# Designing a minibinder for an archaeal exosome protein

The target is an exosome protein from Archaea.

Target sequence: MTHQPFRGLVGLHRISWRATATALSNLDAIADGLAWLVGDPDEVELDRTASYHGPEVVLIDARTTNKKRALASLARLGEHNIQHLLASLEQRLDEQHVLHFRLELNALVDGEVVLAETSGTSTVKGQAKFEVYPGQPAADQIHDTIDIALNMAKEKGRDGA

Starting binder: SQEVIRSFLEFHIDYLENPSKKRGKDDMKPIAKRFYERYKKAFPEFSEENKRLFLELEELLKQ

All structures here are computed rather than measured, so every effect on binding is a prediction.

## The binder's helices beside target D32 and W36

Problem: The starting binder is the first baseline. What does F35Y do in its second helix?

Solution: Predicted binding is essentially unchanged, and the mutation is not kept. Binder F35 only grazes target D32, whereas tyrosine hydrogen-bonds to it and rests against target V109, D110 and G111. The binder also shifts, gaining contact with target G78 and E79 but losing packing elsewhere, so the changes may cancel.

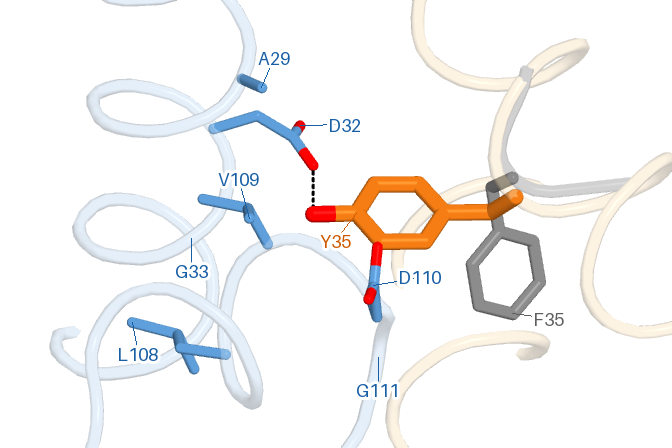
F35Y, with the old side chain in gray overlaid on the new pose, the new one in orange, and target residues including D32 and V109 in blue. Only one of the repeated predictions is pictured each time, with dashes for its possible hydrogen bonds; some don't hold up in repeat predictions, and the text doesn't count them.

Problem: How does adding a hydroxyl in the first helix, through F8Y, compare?

Solution: This mutant scores below the baseline. Binder F8 lies against target G33 and W36, where an extra polar group may be hard to accommodate. The mutant cannot be placed reliably on the target, so that explanation is tentative.

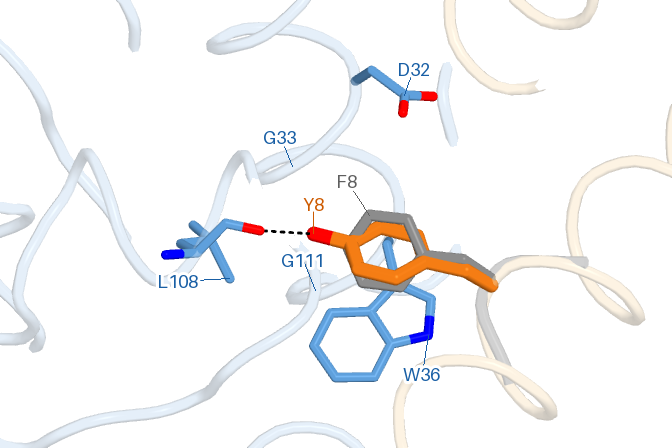
F8Y beside target G33, W36 and L108.

Problem: What if F8Y comes with Y15M in the first helix and R38N in the second?

Solution: The predicted effect is roughly neutral, and the baseline stays. Besides altering position 8, the mutant replaces binder Y15, which touches target P41, and binder R38, which forms a salt bridge with target D32. Its placement is uncertain, and the contacts do not explain why it fares better than F8Y alone.

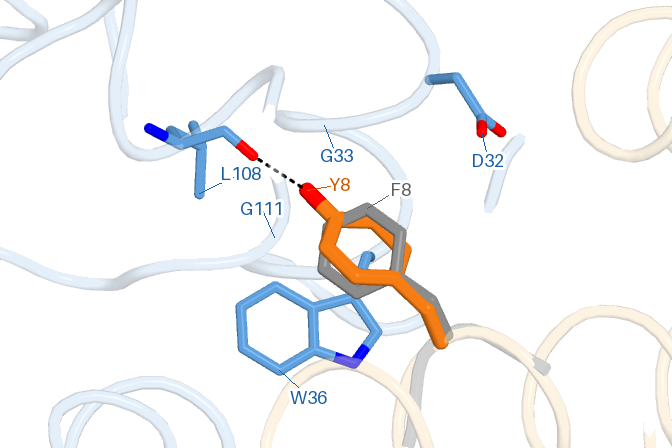
F8Y in the triple mutant, near target G33 and W36.

## The binder's loop and the helices around it

Problem: R23Q removes a positive charge from the loop between the first two helices. What follows?

Solution: Predicted binding is reduced. Binder R23 forms a salt bridge with target D42, which neutral glutamine cannot reproduce. That loss is a plausible cause, although the new contacts are unresolved.

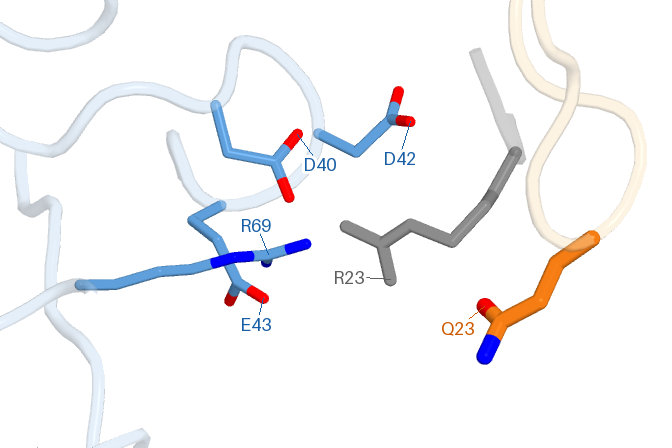
R23Q overlaid on the baseline pose, near target D40, D42 and E43.

Problem: What comes of reversing that charge with R23E, alongside R38F in the second helix and E49D in the third?

Solution: The combination is expected to hurt. It removes the arginines that pair with target D42 and D32, while binder E49 only skims target G160. Glutamate may also be repelled by the acidic patch around target D42, but no dependable model shows this, and the mutations' effects cannot be separated.

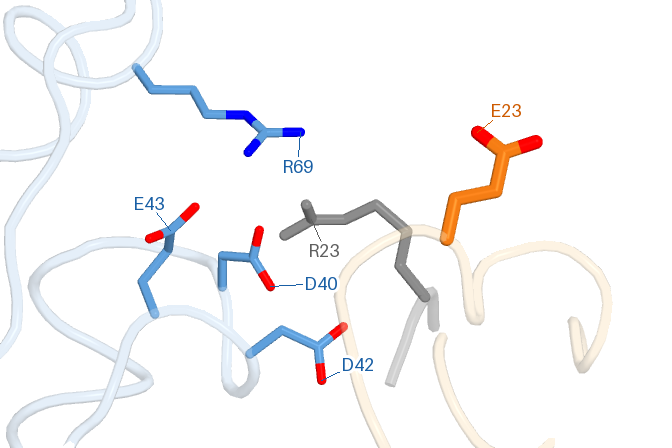
R23E overlaid on the baseline pose, with target D40, D42, E43 and R69.

Problem: Does the second helix accept a smaller, more polar ring through F35H?

Solution: The predicted effect is negative. Binder F35 has little contact beyond brushing target D32, and histidine's position is uncertain. Since tyrosine is tolerated, a ring of phenylalanine's size may suit the local packing, though the contacts do not establish this.

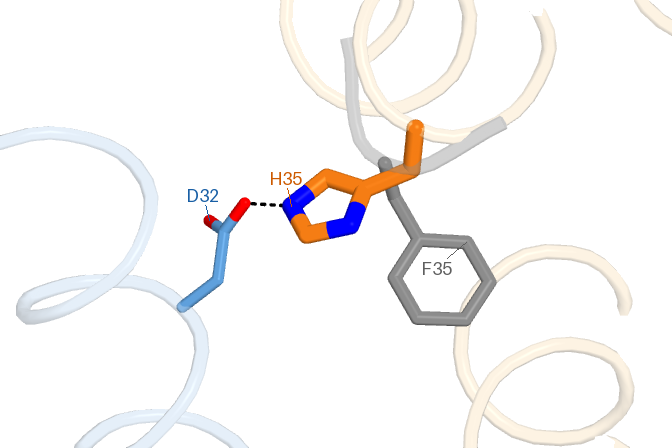
F35H next to target D32.

Problem: How does a mutant fare with S7L in the first helix, R23K in the loop and Y39L in the second helix?

Solution: It scores below the baseline. The leucine side chains cannot replace the hydrogen bonds from binder S7 to target W36, or from binder Y39 to the backbone of target V109 and G111. Lysine keeps the loop's charge but changes its geometry. Any of these could matter, and the mutant's docking is unclear.

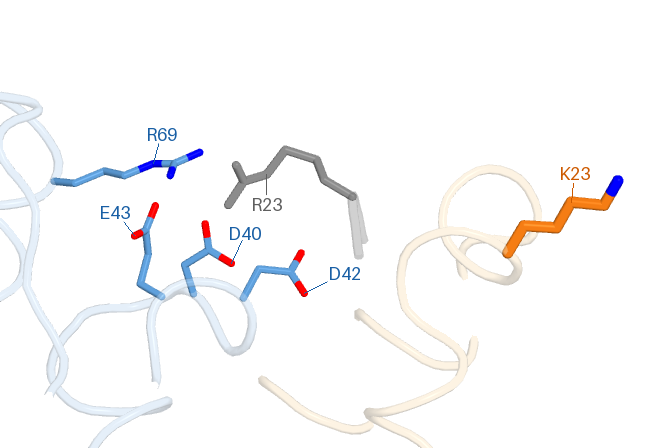
R23K overlaid on the baseline pose, beside target D40, D42 and E43.

## The first helix along target W36

Problem: S7T keeps a hydroxyl and adds a methyl group. Does the difference matter?

Solution: Yes, predicted binding is reduced. Binder S7 both touches and hydrogen-bonds to target W36. Threonine may crowd that ring, which would also fit the result for the mutant containing S7L, but neither yields a trustworthy complex.

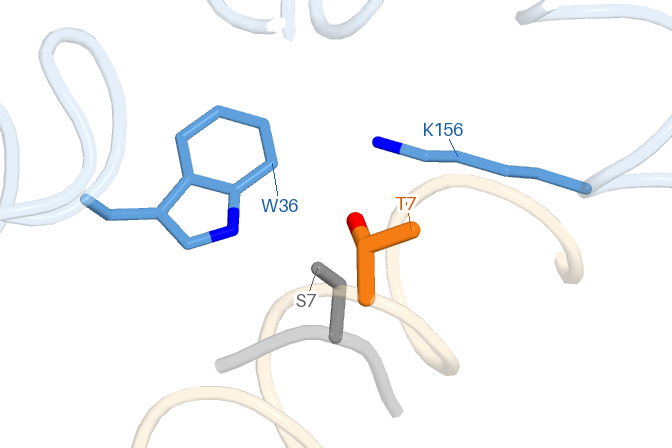
S7T with target W36 and K156.

Problem: What happens when F8M replaces a rigid ring with a flexible chain?

Solution: Predicted binding is greatly improved, and this mutant becomes the baseline. Where phenylalanine meets target G33 and W36, methionine meets W36 and G111. Glycines leave the target's backbone exposed, and a pliable nonpolar chain may follow that surface better than phenylalanine or tyrosine does.

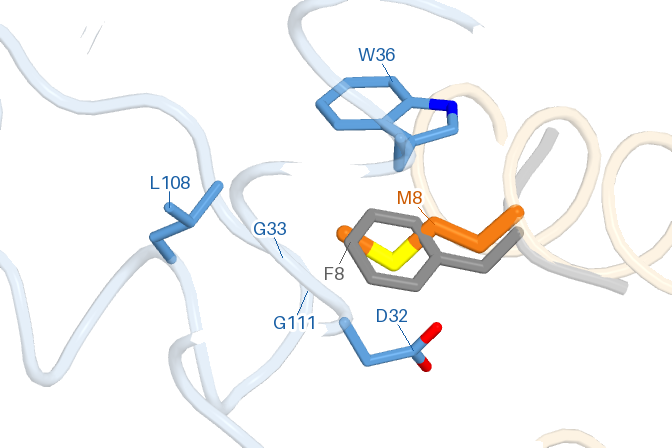
F8M among target G33, W36 and G111.

Problem: With binder M8 in place, what does F11Y do one helical turn along?

Solution: The predicted effect is strongly positive, so F11Y joins the baseline. Tyrosine retains the ring's contacts with target A35, W36 and P41, though not G39. The binder shifts, bringing its E3 to target G78 and E79 and breaking the salt bridge between its R23 and target D42. No hydrogen bond to the target appears for the new hydroxyl, so the contacts leave the size of the gain unexplained.

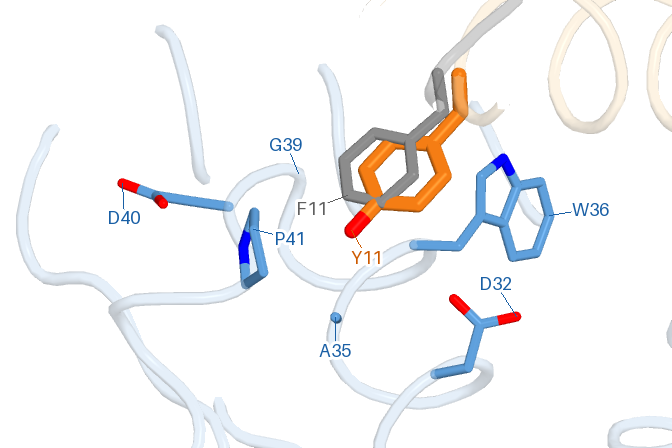
F11Y beside target A35, W36, G39 and P41.

## The loop and the far end of the second helix

Problem: How does an aromatic residue in the loop, R23Y, affect this baseline?

Solution: It is expected to hurt badly. Binder R23 no longer has a stable partner on the target, so no lost contact accounts for the drop. The tyrosine mutant has no clear binding orientation to interpret.

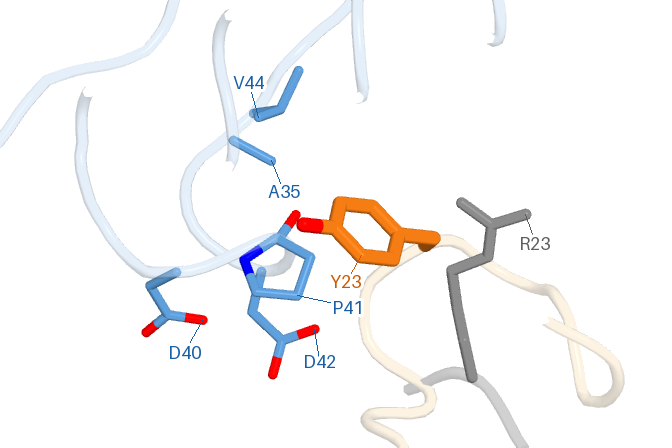
R23Y overlaid on the baseline pose, near target D40, P41 and D42.

Problem: What does K41P do late in the second helix?

Solution: Predicted binding stays about the same, and lysine is retained. Neither residue consistently touches the target. Proline can distort a helix, and the binder does move: its S1 and V4 gain contacts around target G111 while its E3 leaves target G78 and E79, perhaps an even exchange.

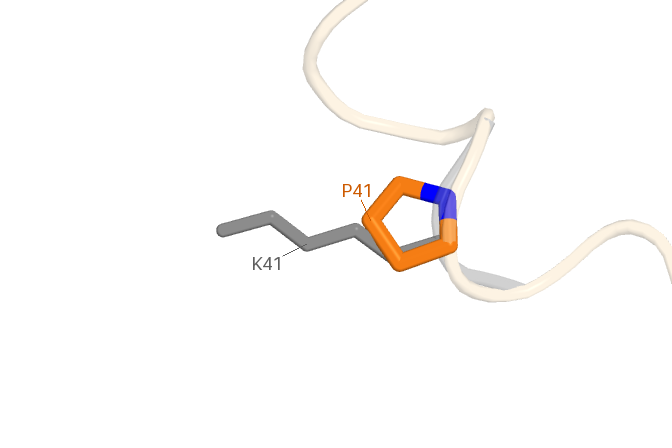
K41P with the old binder overlaid on the new pose and no target residue near enough to draw.

Problem: What if R23Y is combined with E37D and Y39F, both in the second helix?

Solution: This mutant scores far above the baseline, and all three mutations are carried forward. Binder Y23 now rests on target P41, while position 37 still makes no lasting contact. Binder F39 gives up tyrosine's hydrogen bond to target G111 but lies against both D110 and G111. The pose shifts too, seating binder S1 and V4 by target G111 and drawing binder E3 away from the like-charged target E79.

Because R23Y alone is strongly unfavorable on the same baseline, its effect appears to depend on one or both companions. No single mutation can take the credit.

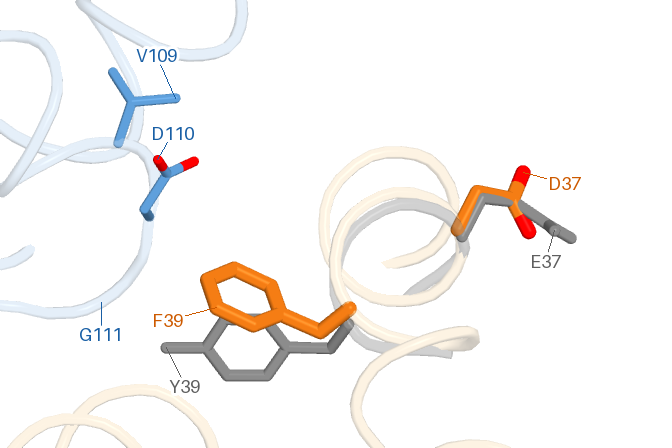
Y39F and E37D with the old binder overlaid on the new pose, showing target V109, D110 and G111.

## The target surface from D32 to D42

Problem: How do Y11F and Y15N in the first helix, together with Y23H in the loop, compare with the new baseline?

Solution: Predicted binding is reduced. Binder F11 keeps tyrosine's packing and adds target D40. Binder N15 still touches target P41 but loses the contact with D40 and the hydrogen bond to G39's backbone. Binder H23 trades target P41 for a hydrogen bond to D42, and binder H12 lets go of target D32. The losses seem to outweigh the gains, though no one mutation is isolated.

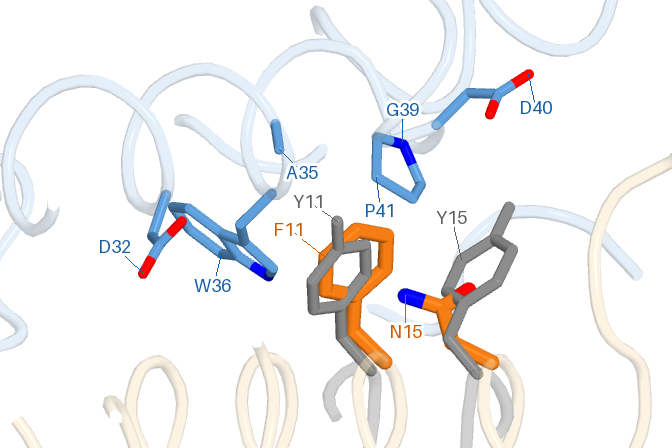
Y11F and Y15N near target W36, G39, D40 and P41.

Problem: What is the effect of removing a loop hydroxyl with S20A?

Solution: The predicted effect is negative. Binder S20 hydrogen-bonds to target D42, whereas alanine makes no persistent contact. Binder K22 also loses its hydrogen bond to that aspartate's backbone, and binder Y15 parts from target D40, suggesting that serine helps position its neighbors.

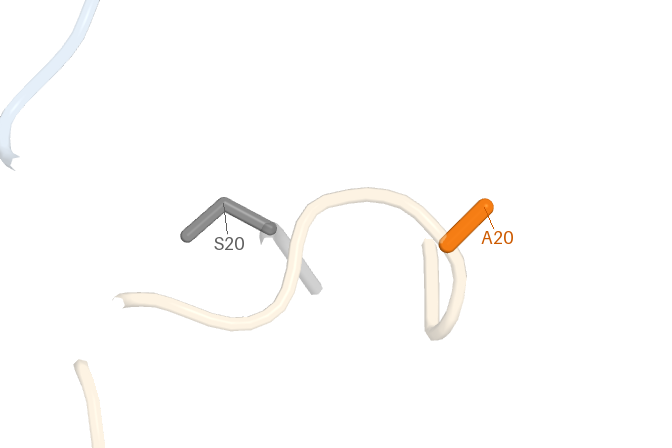
S20A with the old binder overlaid on the new pose and no target residue within drawing range.

Problem: What results from M8I and Y11M in the first helix plus F35W in the second?

Solution: The mutant scores far below the baseline. Binder I8 still meets target W36 and G111, but binder M11 touches only W36, abandoning target A35, G39 and P41. The bulkier binder W35 presses on target D32 and G33, while binder H12 loses D32 and binder S1 loses its backbone hydrogen bond to target G111. New loop contacts apparently fail to compensate. Sparse packing at position 11 and crowding at position 35 are both possible causes.

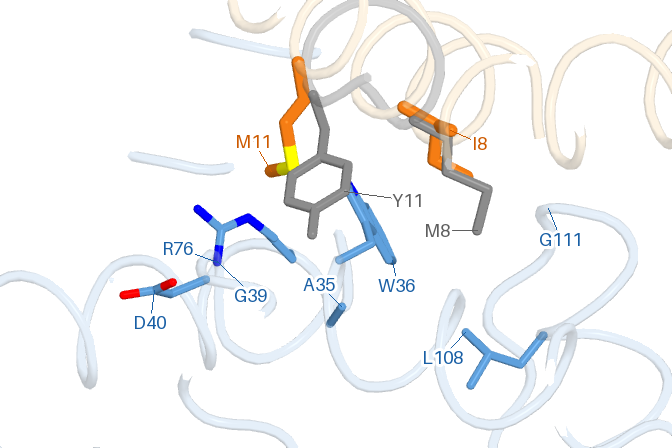
Y11M and M8I with target A35, W36, G39 and G111.

## The whole interface

The best design carries F8M, F11Y, R23Y, E37D and Y39F. Its predicted binding is greatly improved over the start, and its interface is modeled with confidence.

Final binder: SQEVIRSMLEYHIDYLENPSKKYGKDDMKPIAKRFYDRFKKAFPEFSEENKRLFLELEELLKQ

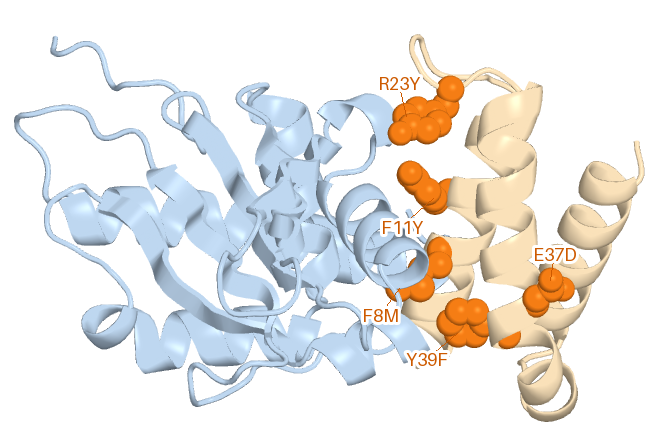
The final complex, with the target in pale blue, the binder in pale orange and the side chains that differ from the start as orange spheres.

The predictions favor a first helix fitted around target W36, with a small serine at binder position 7, a flexible methionine at 8 and a tyrosine at 11 that reaches target P41. The latter two have the clearest support, since each brings a large predicted gain as a single mutation. Binder Y15 extends this surface, and binder V4 and F39 cover the area around target G111.

The target's acidic residues are met by polar or positive partners. Binder H12 and R38 engage target D32, binder R34 pairs with target D28, and binder S20 and the adjoining loop backbone hold target D42.

The predictions argue against enlarging binder S7, removing the hydroxyl of S20, placing histidine at 35 or introducing tyrosine alone at 8. They favor keeping binder R23 while it pairs with target D42, and support tyrosine there only as part of the combination with E37D and Y39F.